# Nanobody edits against an HTH marR-type domain-containing protein

The target is an HTH marR-type domain-containing protein.

Target sequence: MNQTYSTCVAMERASDLFLSLHNLNAKLMKSMDAHLSMHGISFTEYHILHTLSEASNQTMSRIDLARSVELSASGVTRLIAPMEKLGMVKKEKHPRDARKSLVKLSDSGQRVLEDSSVTFNETSATLFVTLSETQQSKMNQLCARVKR

Starting nanobody, numbered sequentially rather than by an antibody scheme: QVQLVETGGGLVQTGGSLRLSCKASGRTLSLNAMGWFRQAPGKERDFVAKIRWYTGGTTYADSVKGRFTISRDNASNMVYLLMNNLKPEDTAVYYCAALKLIGYNPRKPEAYDYWGQGTQVTVSS

Modelled complex:
């Protein structure tokens, strides 16, 4: 019986931390989406372009892309369709497995990424301006420790 | 304002191993990633590997994937490149590089703000 009271207090702190991080991320995303809109993309689309640019041959399976950007496969499919129509990415079929859908970064998509990266970096600097370089480094280190 | 110094190059036989080291000093808290490039005689400077400074995420050139491992030690501001199963085609000057900003094609040398002086790796037949 006494054990449950100590556990309840620890769970309350962690739950408050989760809500704080959720609310912070929502505000940061809203501001980032607003600034990236001048490039015709959201942050999630920026994230897709950036992730593809880092991949081998700038190509990923749709499933791997979804995993990398923390979306469902259907969520990625909904975003990729208009991006392809605008020429930022290309859909390709896997040469050995027609059921695997590949997404490749186009030359136009690379240019959009390069232009929007200026906005991304400037907006990020502004969003964290009240934190020192040391505090930002500490936050990065703490976030990396939680992933398990 | 960041200085990069490579060590660990040398002569090695085909199939051998080397570990390159890169020490970063100065304003290292501003760095987002560090990586390795290489330049063979008469060729352009080519991407080898990158590691994100805080998260540890890695990216490799296809030609070295499975043979080379990039790693970091944040406490000592060190980045390492462990090169196994070396081939004559791996002969090059290896450069450590660092970048402050993300989103510029990180497989291209133009994305990197700081460079070391390079260390020679020679793989004999």
């Amino acid at each position: 019986m006494n054990q449950t009271y100590s556990t309840c207090v620890a769970m309350e702190r962690a739950s408050d931390l989760f809500l704080s991080l959720h609310n912070l991320n929502a505000k940061l995303m809203k501001s980032m989406d607003a600034h990236l809109s001048m490039h015709g993309i959201s942050f999630t689309e920026y994230h897709i372009l950036h992730t593809l640019s880092e991949a081998s041959n700038q190509t990923m399976s749709r499933i791997d892309l979804a995993r990398s950007v923390e979306l469902s496969a259907s969520g990625v499919t909904r975003l990729i369709a208009p991006m392809e129509k605008l020429g930022m990415v290309k859909k390709e079929k896997h040469p050995r497995d027609a059921r695997k859908s590949l997404v490749k970064l186009s030359d136009s998509g690379q240019r959009v990424l390069e232009d929007s990266s200026v906005t991304f970096n400037e907006t990020s600097a502004t969003l964290f301006v009240t934190l020192s370089e040391t505090q930002q480094s500490k936050m990065n280190q703490l976030c990396a420790r939680v992933k398990r | 304002q960041v200085q990069l110094v490579e060590t660990g190059g040398g002569l090695v036989q085909t199939g051998g191993s080397l570990r390159l080291s890169c020490k970063a000093s100065g304003r290292t808290l501003s760095l987002n990633a560090m990586g390795w490039f290489r330049q063979a005689p008469g060729k352009e400077r080519d991407f080898v590997a990158k590691i994100r400074w805080y998260t540890g995420g890695t990216t490799y050139a296809d030609s070295v994937k499975g043979r080379f491992t990039i790693s970091r030690d944040n406490a000592s501001n060190m980045v390492y490149l462990l090169m196994n199963n070396l081939k004559p085609e791996d002969t090059a000057v290896y450069y450590c590089a660092a970048l402050k900003l993300i989103g510029y094609n990180p497989r291209k040398p133009e994305a990197y703000d700081y460079w070391g002086q390079g260390t020679q790796v020679t793989v004999s037949s």

Nothing here is measured: every structure and every effect on binding is a computed prediction.

## L29M

The first candidate replaces binder L29, a CDR1 residue that rests against target E133, with methionine. Computed binding is essentially unchanged, and the starting design remains the parent sequence. M29 keeps the contact with target E133 and also reaches the neighbouring T134. Either hydrophobic side chain seems able to cover this patch of helix, and the added reach brings no evident benefit.

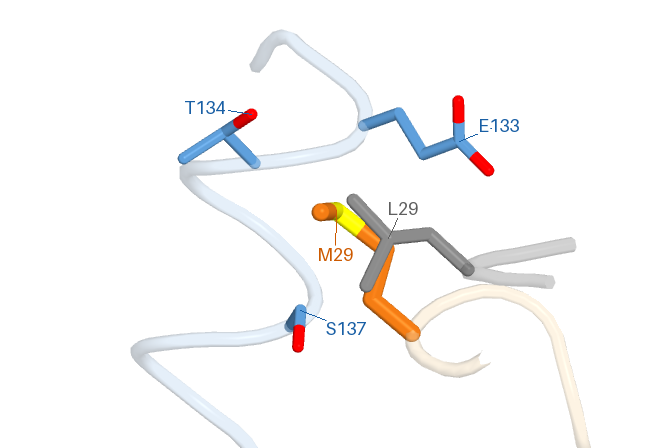
L29M beside target E133, T134 and S137, with the old side chain in gray, the new one in orange and target residues in blue. Only one of the repeated predictions is pictured each time, with dashes for its possible hydrogen bonds; a bond that most other predictions lack is treated as absent in the text.

## N105E

In CDR3, binder N105 only grazes target S53, Q58 and Q110, and this edit turns it into glutamate. The predicted effect is strongly negative, so the edit is dropped. The nanobody can no longer be placed reliably on the target, which leaves no new contacts to inspect. One possible cause is repulsion, since the added negative charge is on a loop that runs near target E54 and E114.

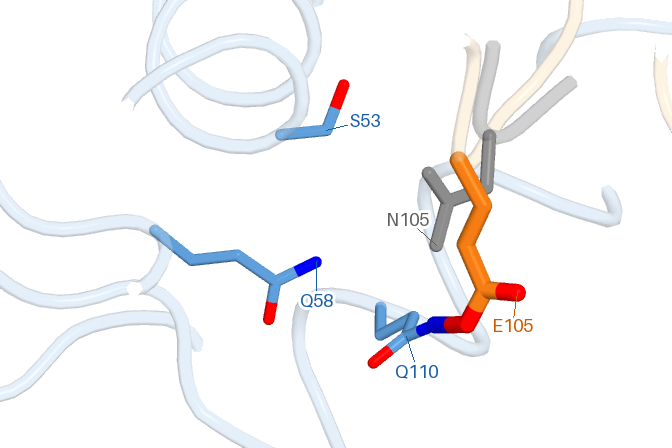
N105E shown with target S53, Q58 and Q110.

## R107G

Binder R107 in CDR3 hydrogen-bonds to the backbone of target E54 and lies against target S56. With glycine in its place, computed binding goes down sharply, and the parent sequence keeps its arginine. No dependable bound arrangement emerges. Glycine removes the side chain that grips the target where a helix gives way to a loop, and it may also make CDR3 too flexible.

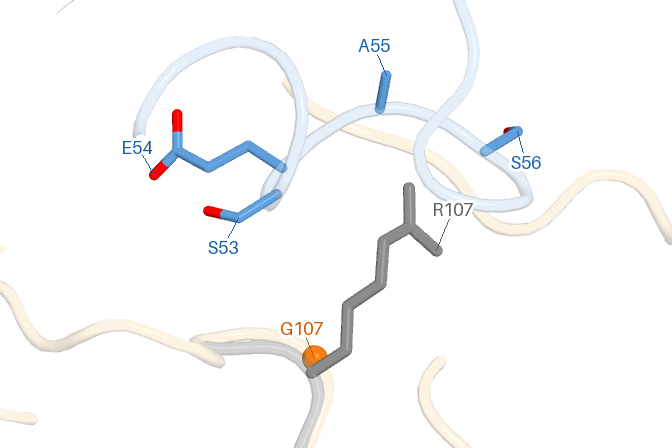
R107G shown with target S53, E54, A55 and S56.

## Y54K

This candidate puts lysine at binder Y54, a CDR2 residue that hydrogen-bonds to target S137 and lies across target S137, N140 and Q141. It is predicted to bind far worse and is set aside. Its position on the target is too uncertain to assign contacts. A narrow, charged chain is probably a poor substitute for a ring that covers a stretch of helix while presenting a hydroxyl.

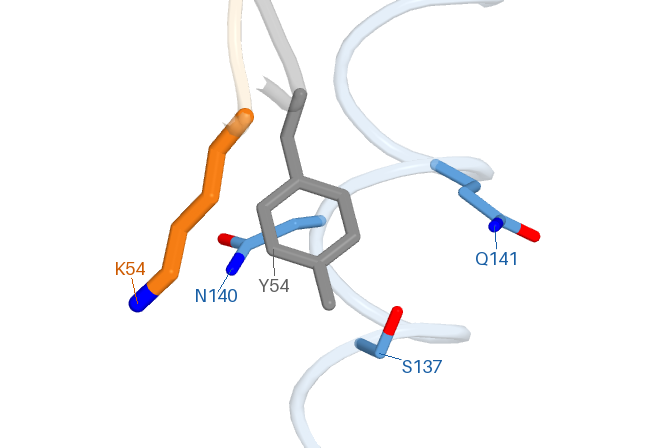
Binder edit Y54K shown with target S137, N140 and Q141.

## Y54M

Methionine now replaces the same binder tyrosine, the partner of target S137, N140 and Q141. The edit is predicted to be damaging, and the tyrosine stays. Binder M54 touches only target N140, and the salt bridge from binder R52 to target E54 also disappears. Methionine costs less than lisine's charged chain, suggesting that nonpolar bulk does part of the job, while the full interaction needs tyrosine's ring, its hydroxyl or both.

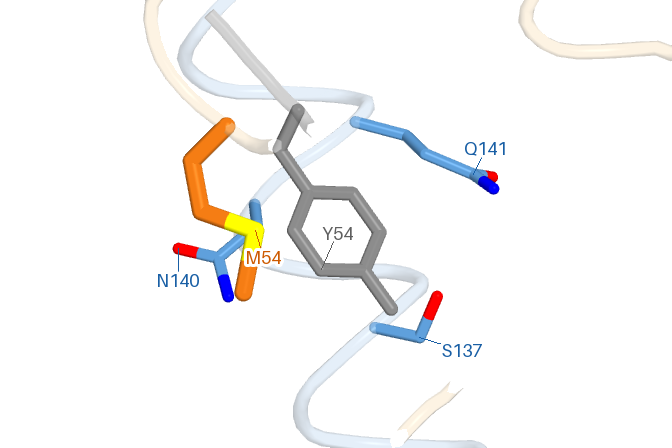
Binder edit Y54M shown with target S137, N140 and Q141.

## G103W

Binder G103 in CDR3, whose backbone hydrogen-bonds to target S117, becomes tryptophan. The edit is predicted to be tolerated, without a gain, and is not carried forward. The backbone of W103 bonds to target H50 instead. Binder I102 also comes against target H50, while binder Y104 gains a backbone hydrogen bond to target S53 and contact with target L113. The loop apparently adjusts to accommodate the large ring, exchanging one arrangement for another of similar worth.

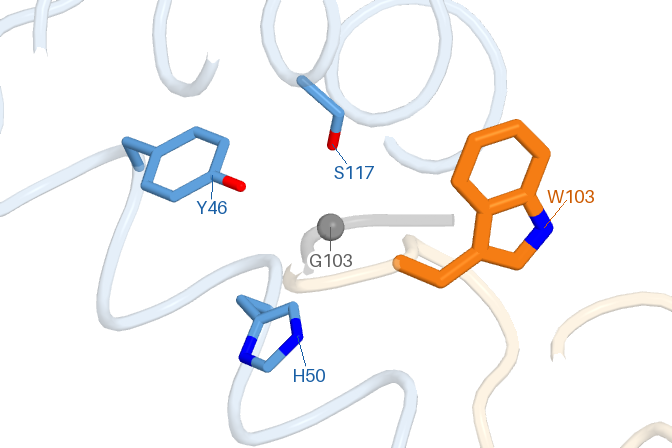
G103W shown with target Y46, H50 and S117.

## K50R

In CDR2, binder K50 forms a salt bridge with target E54, and the edit to arginine preserves its charge. Computed binding goes down, so the lysine is retained. R50 still forms the salt bridge, and the contacts do not explain the loss. The broader guanidinium group may fit less comfortably beside binder R52, which shares the same glutamate.

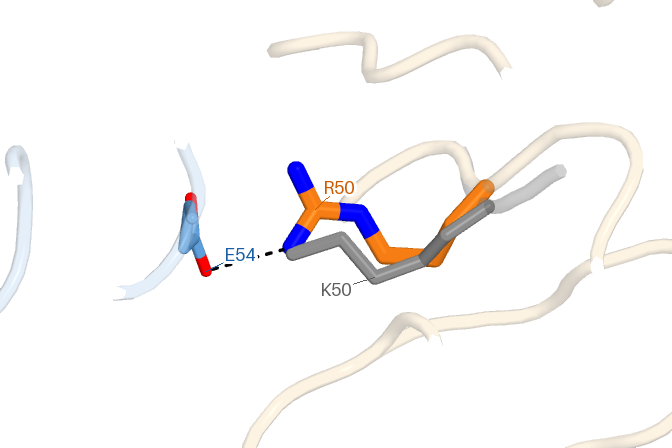
K50R shown with target E54.

## R52E

This edit reverses the charge of binder R52, the other CDR2 residue salt-bridged to target E54. The candidate is predicted to bind worse, leaving the parent sequence as it is. Binder E52 finds no lasting partner on the target. The likely reason is that an attraction to target E54 has been replaced by repulsion between carboxylates.

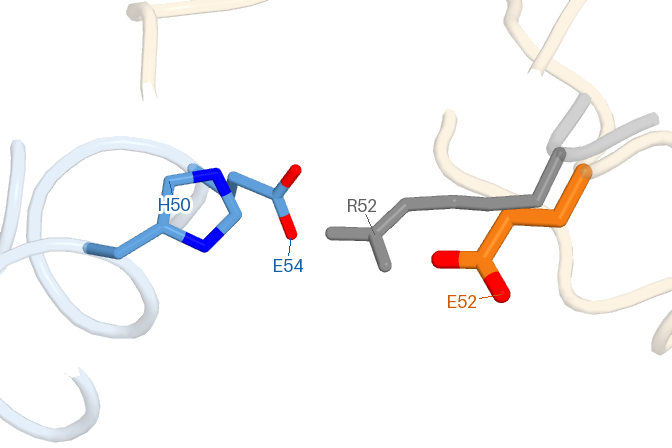
R52E shown with target H50 and E54.

## Y104H

Binder Y104 in CDR3 makes only glancing contact with target E114, S117 and V118, and here it becomes histidine. The predicted effect is neutral, and the edit is not kept. H104 has no consistent contact with the target. Losing the tyrosine at so little cost suggests that its ring contributes little to this interface.

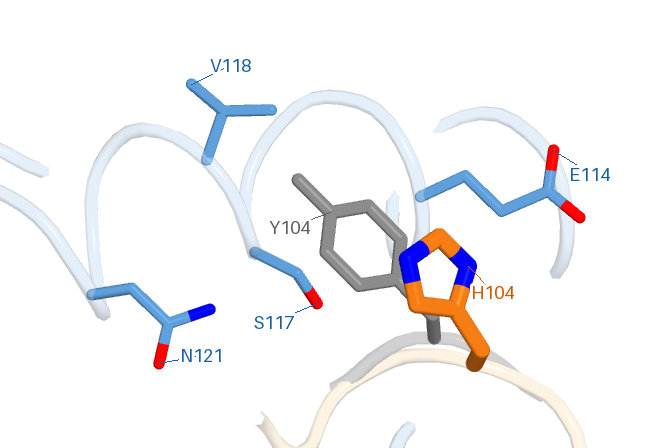
Y104H shown with target E114, S117, V118 and N121.

## N105Q

Glutamine lengthens the amide side chain of binder N105, which skims target S53, Q58 and Q110. Computed binding holds level, and the parent sequence stands. Q105 just brushes target Q110. Elsewhere, the backbone hydrogen bond of binder G103 moves from target S117 to H50, binder I102 meets target H50, and binder Y104 meets target L113. Because glutamine is about the size of glutamate, this result points to charge rather than length as the problem with N105E.

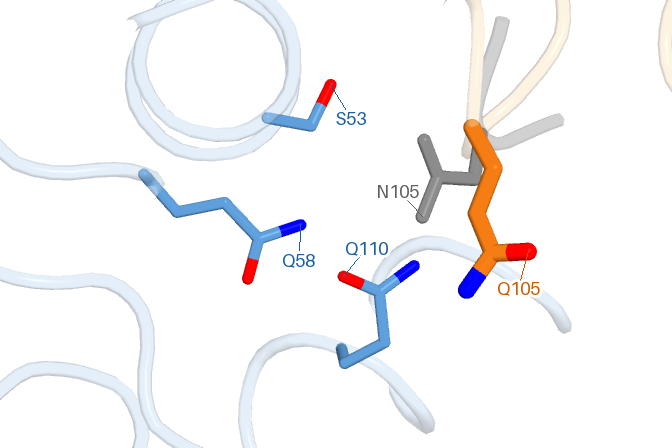
N105Q shown with target S53, Q58 and Q110.

## T59Y

Binder T59 in CDR2, in faint contact with target E54, is changed to tyrosine. This candidate is predicted to bind about as well as the parent sequence and does not replace it. Y59 lies against target E54 and hydrogen-bonds to it. In CDR3, I102 gains contact with target H50, and Y104 touches target S117 and bonds through its backbone to target Q110, while G103 loses its bond to target S117. Target E54 may already be so well engaged that another partner adds little.

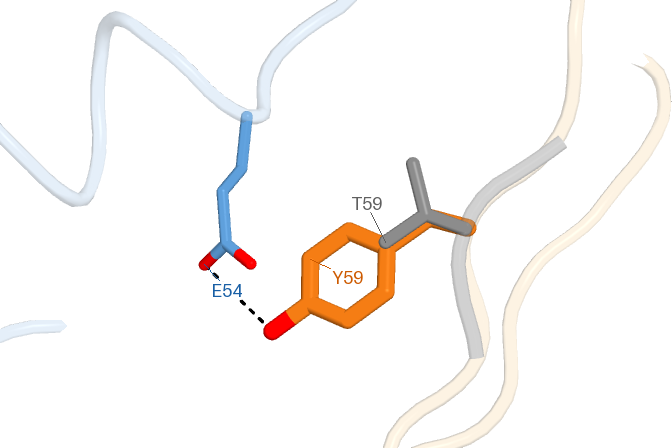
T59Y shown with target E54.

## Y104A

Alanine trims binder Y104, with its marginal contacts to target E114, S117 and V118, down to a methyl group. The edit is predicted to be advantageous, and this candidate becomes the parent sequence.

A104 nestles against target L113 and E114, and its backbone hydrogen-bonds to target Q110. Binder N105 now bonds to target Q110 and E114, and binder I102 reaches target H50, although binder G103 gives up its bond to target S117. The small side chain probably lets the loop settle closer to the helix. That would also explain why histidine, still a ring, offers no gain.

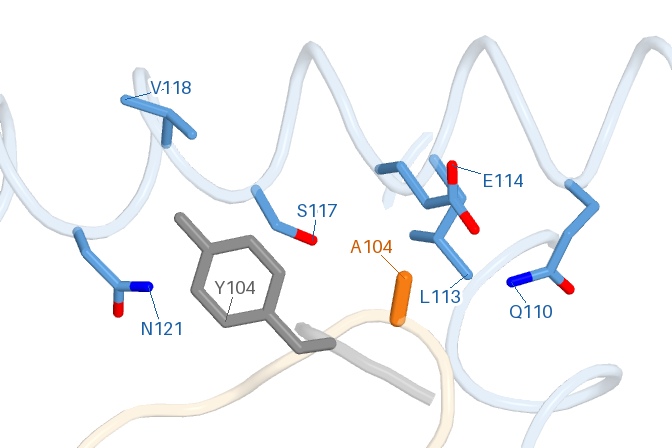
Y104A shown with target Q110, L113, E114, S117, V118 and N121.

## R107K

In the parent sequence carrying Y104A, binder R107 hydrogen-bonds to the backbone of target E54 and rests on target E54 and S56. Swapping it for lysine has a negative predicted effect, and the arginine stays. K107 only grazes target E54 and A55. Binder N105 loses its bonds to target Q110 and E114, and binder Y54 loses contact with target Q141. Together with R107G, this suggests that positive charge alone is insufficient, and that arginine's reach and flat, hydrogen-bonding tip help seat the wider interface.

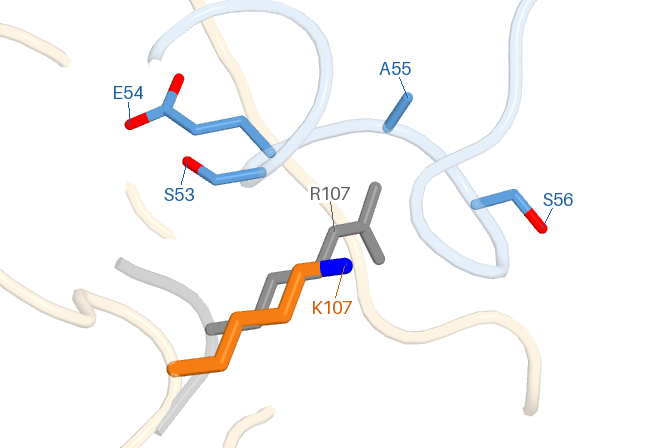
R107K shown with target S53, E54, A55 and S56.

## N105Y

Binder N105, now hydrogen-bonded to target Q110 and E114, is replaced with tyrosine. Computed binding goes up, and N105Y joins Y104A in the parent sequence. Y105 lies along target Q110 and E114 and keeps a hydrogen bond to the glutamate. The ring plausibly buries more surface than an amide can, without the negative charge of N105E. Tyrosine is tested only alongside Y104A, so its benefit may depend on that edit.

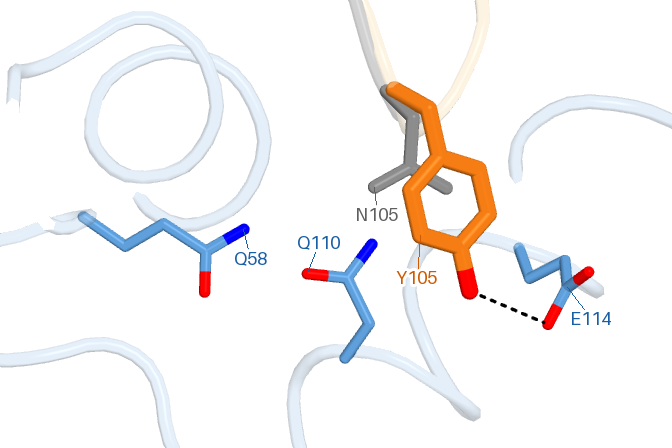
N105Y shown with target Q58, Q110 and E114.

## G103T

Threonine takes the place of binder G103, which in the current parent sequence has only slight contact with target H50 and S117. The candidate is predicted to bind better, and the edit is carried forward. The backbone of T103 hydrogen-bonds to target H50. That bond may not be the whole explanation, because G103W forms it without a gain. A compact, branched side chain may steady the loop, though the two edits are made on different parent sequences and cannot be compared directly.

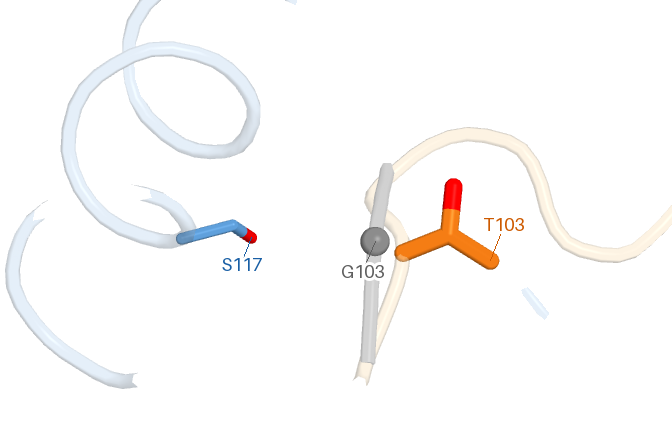
G103T shown with target S117.

## G103T, Y104A and N105Y together

The best design overall carries these three adjacent CDR3 edits. It is predicted to bind far better than the starting nanobody, and its interface is modelled with confidence.

Final sequence: QVQLVETGGGLVQTGGSLRLSCKASGRTLSLNAMGWFRQAPGKERDFVAKIRWYTGGTTYADSVKGRFTISRDNASNMVYLLMNNLKPEDTAVYYCAALKLITAYPRKPEAYDYWGQGTQVTVSS

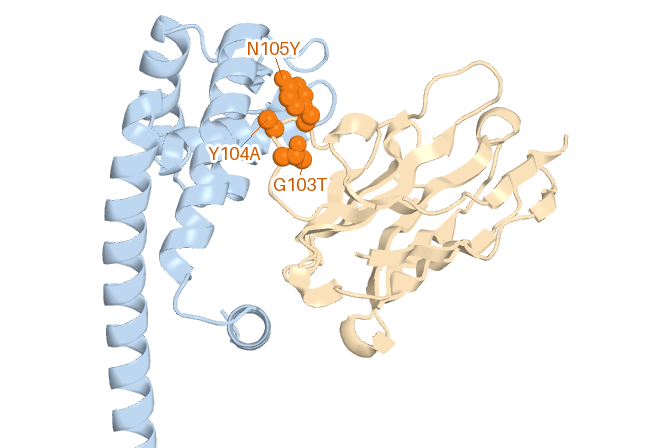
The whole final complex, with the target in pale blue, the binder in pale orange and the side chains of G103T, Y104A and N105Y as orange spheres.

The predictions favor a binder that surrounds target E54 with particular basic residues: lysine at binder position 50 and arginine at 52 for salt bridges, and arginine at 107 for the backbone of target E54 and A55. They also favor tyrosine at binder position 54, spread over target S137, N140 and Q141.

Along CDR3, the preferred combination is threonine at 103 with its backbone bonded to target H50, a small side chain at 104 against target L113 and E114, and a neutral, hydrogen-bonding aromatic at 105 over target Q110 and E114.

Other contacts persist from start to finish, but no edit tests their importance. Binder R27 pairs with target E133, framework D62 with target S56, binder L101 and I102 with the target patch at F120 and N121, and binder P106 with target E54. Binder position 29 accepts leucine or methionine, and 59 accepts threonine or tyrosine, with no predicted reward for the extra contacts.

The predictions argue against negative charge at binder positions 52 and 105, against trading binder Y54 for a flexible chain, and against removing the side chain of binder R107. Even exchanging lysine and arginine at binder position 50 or 107 lowers computed binding, so this target appears to select for the shape of a basic side chain as well as its charge.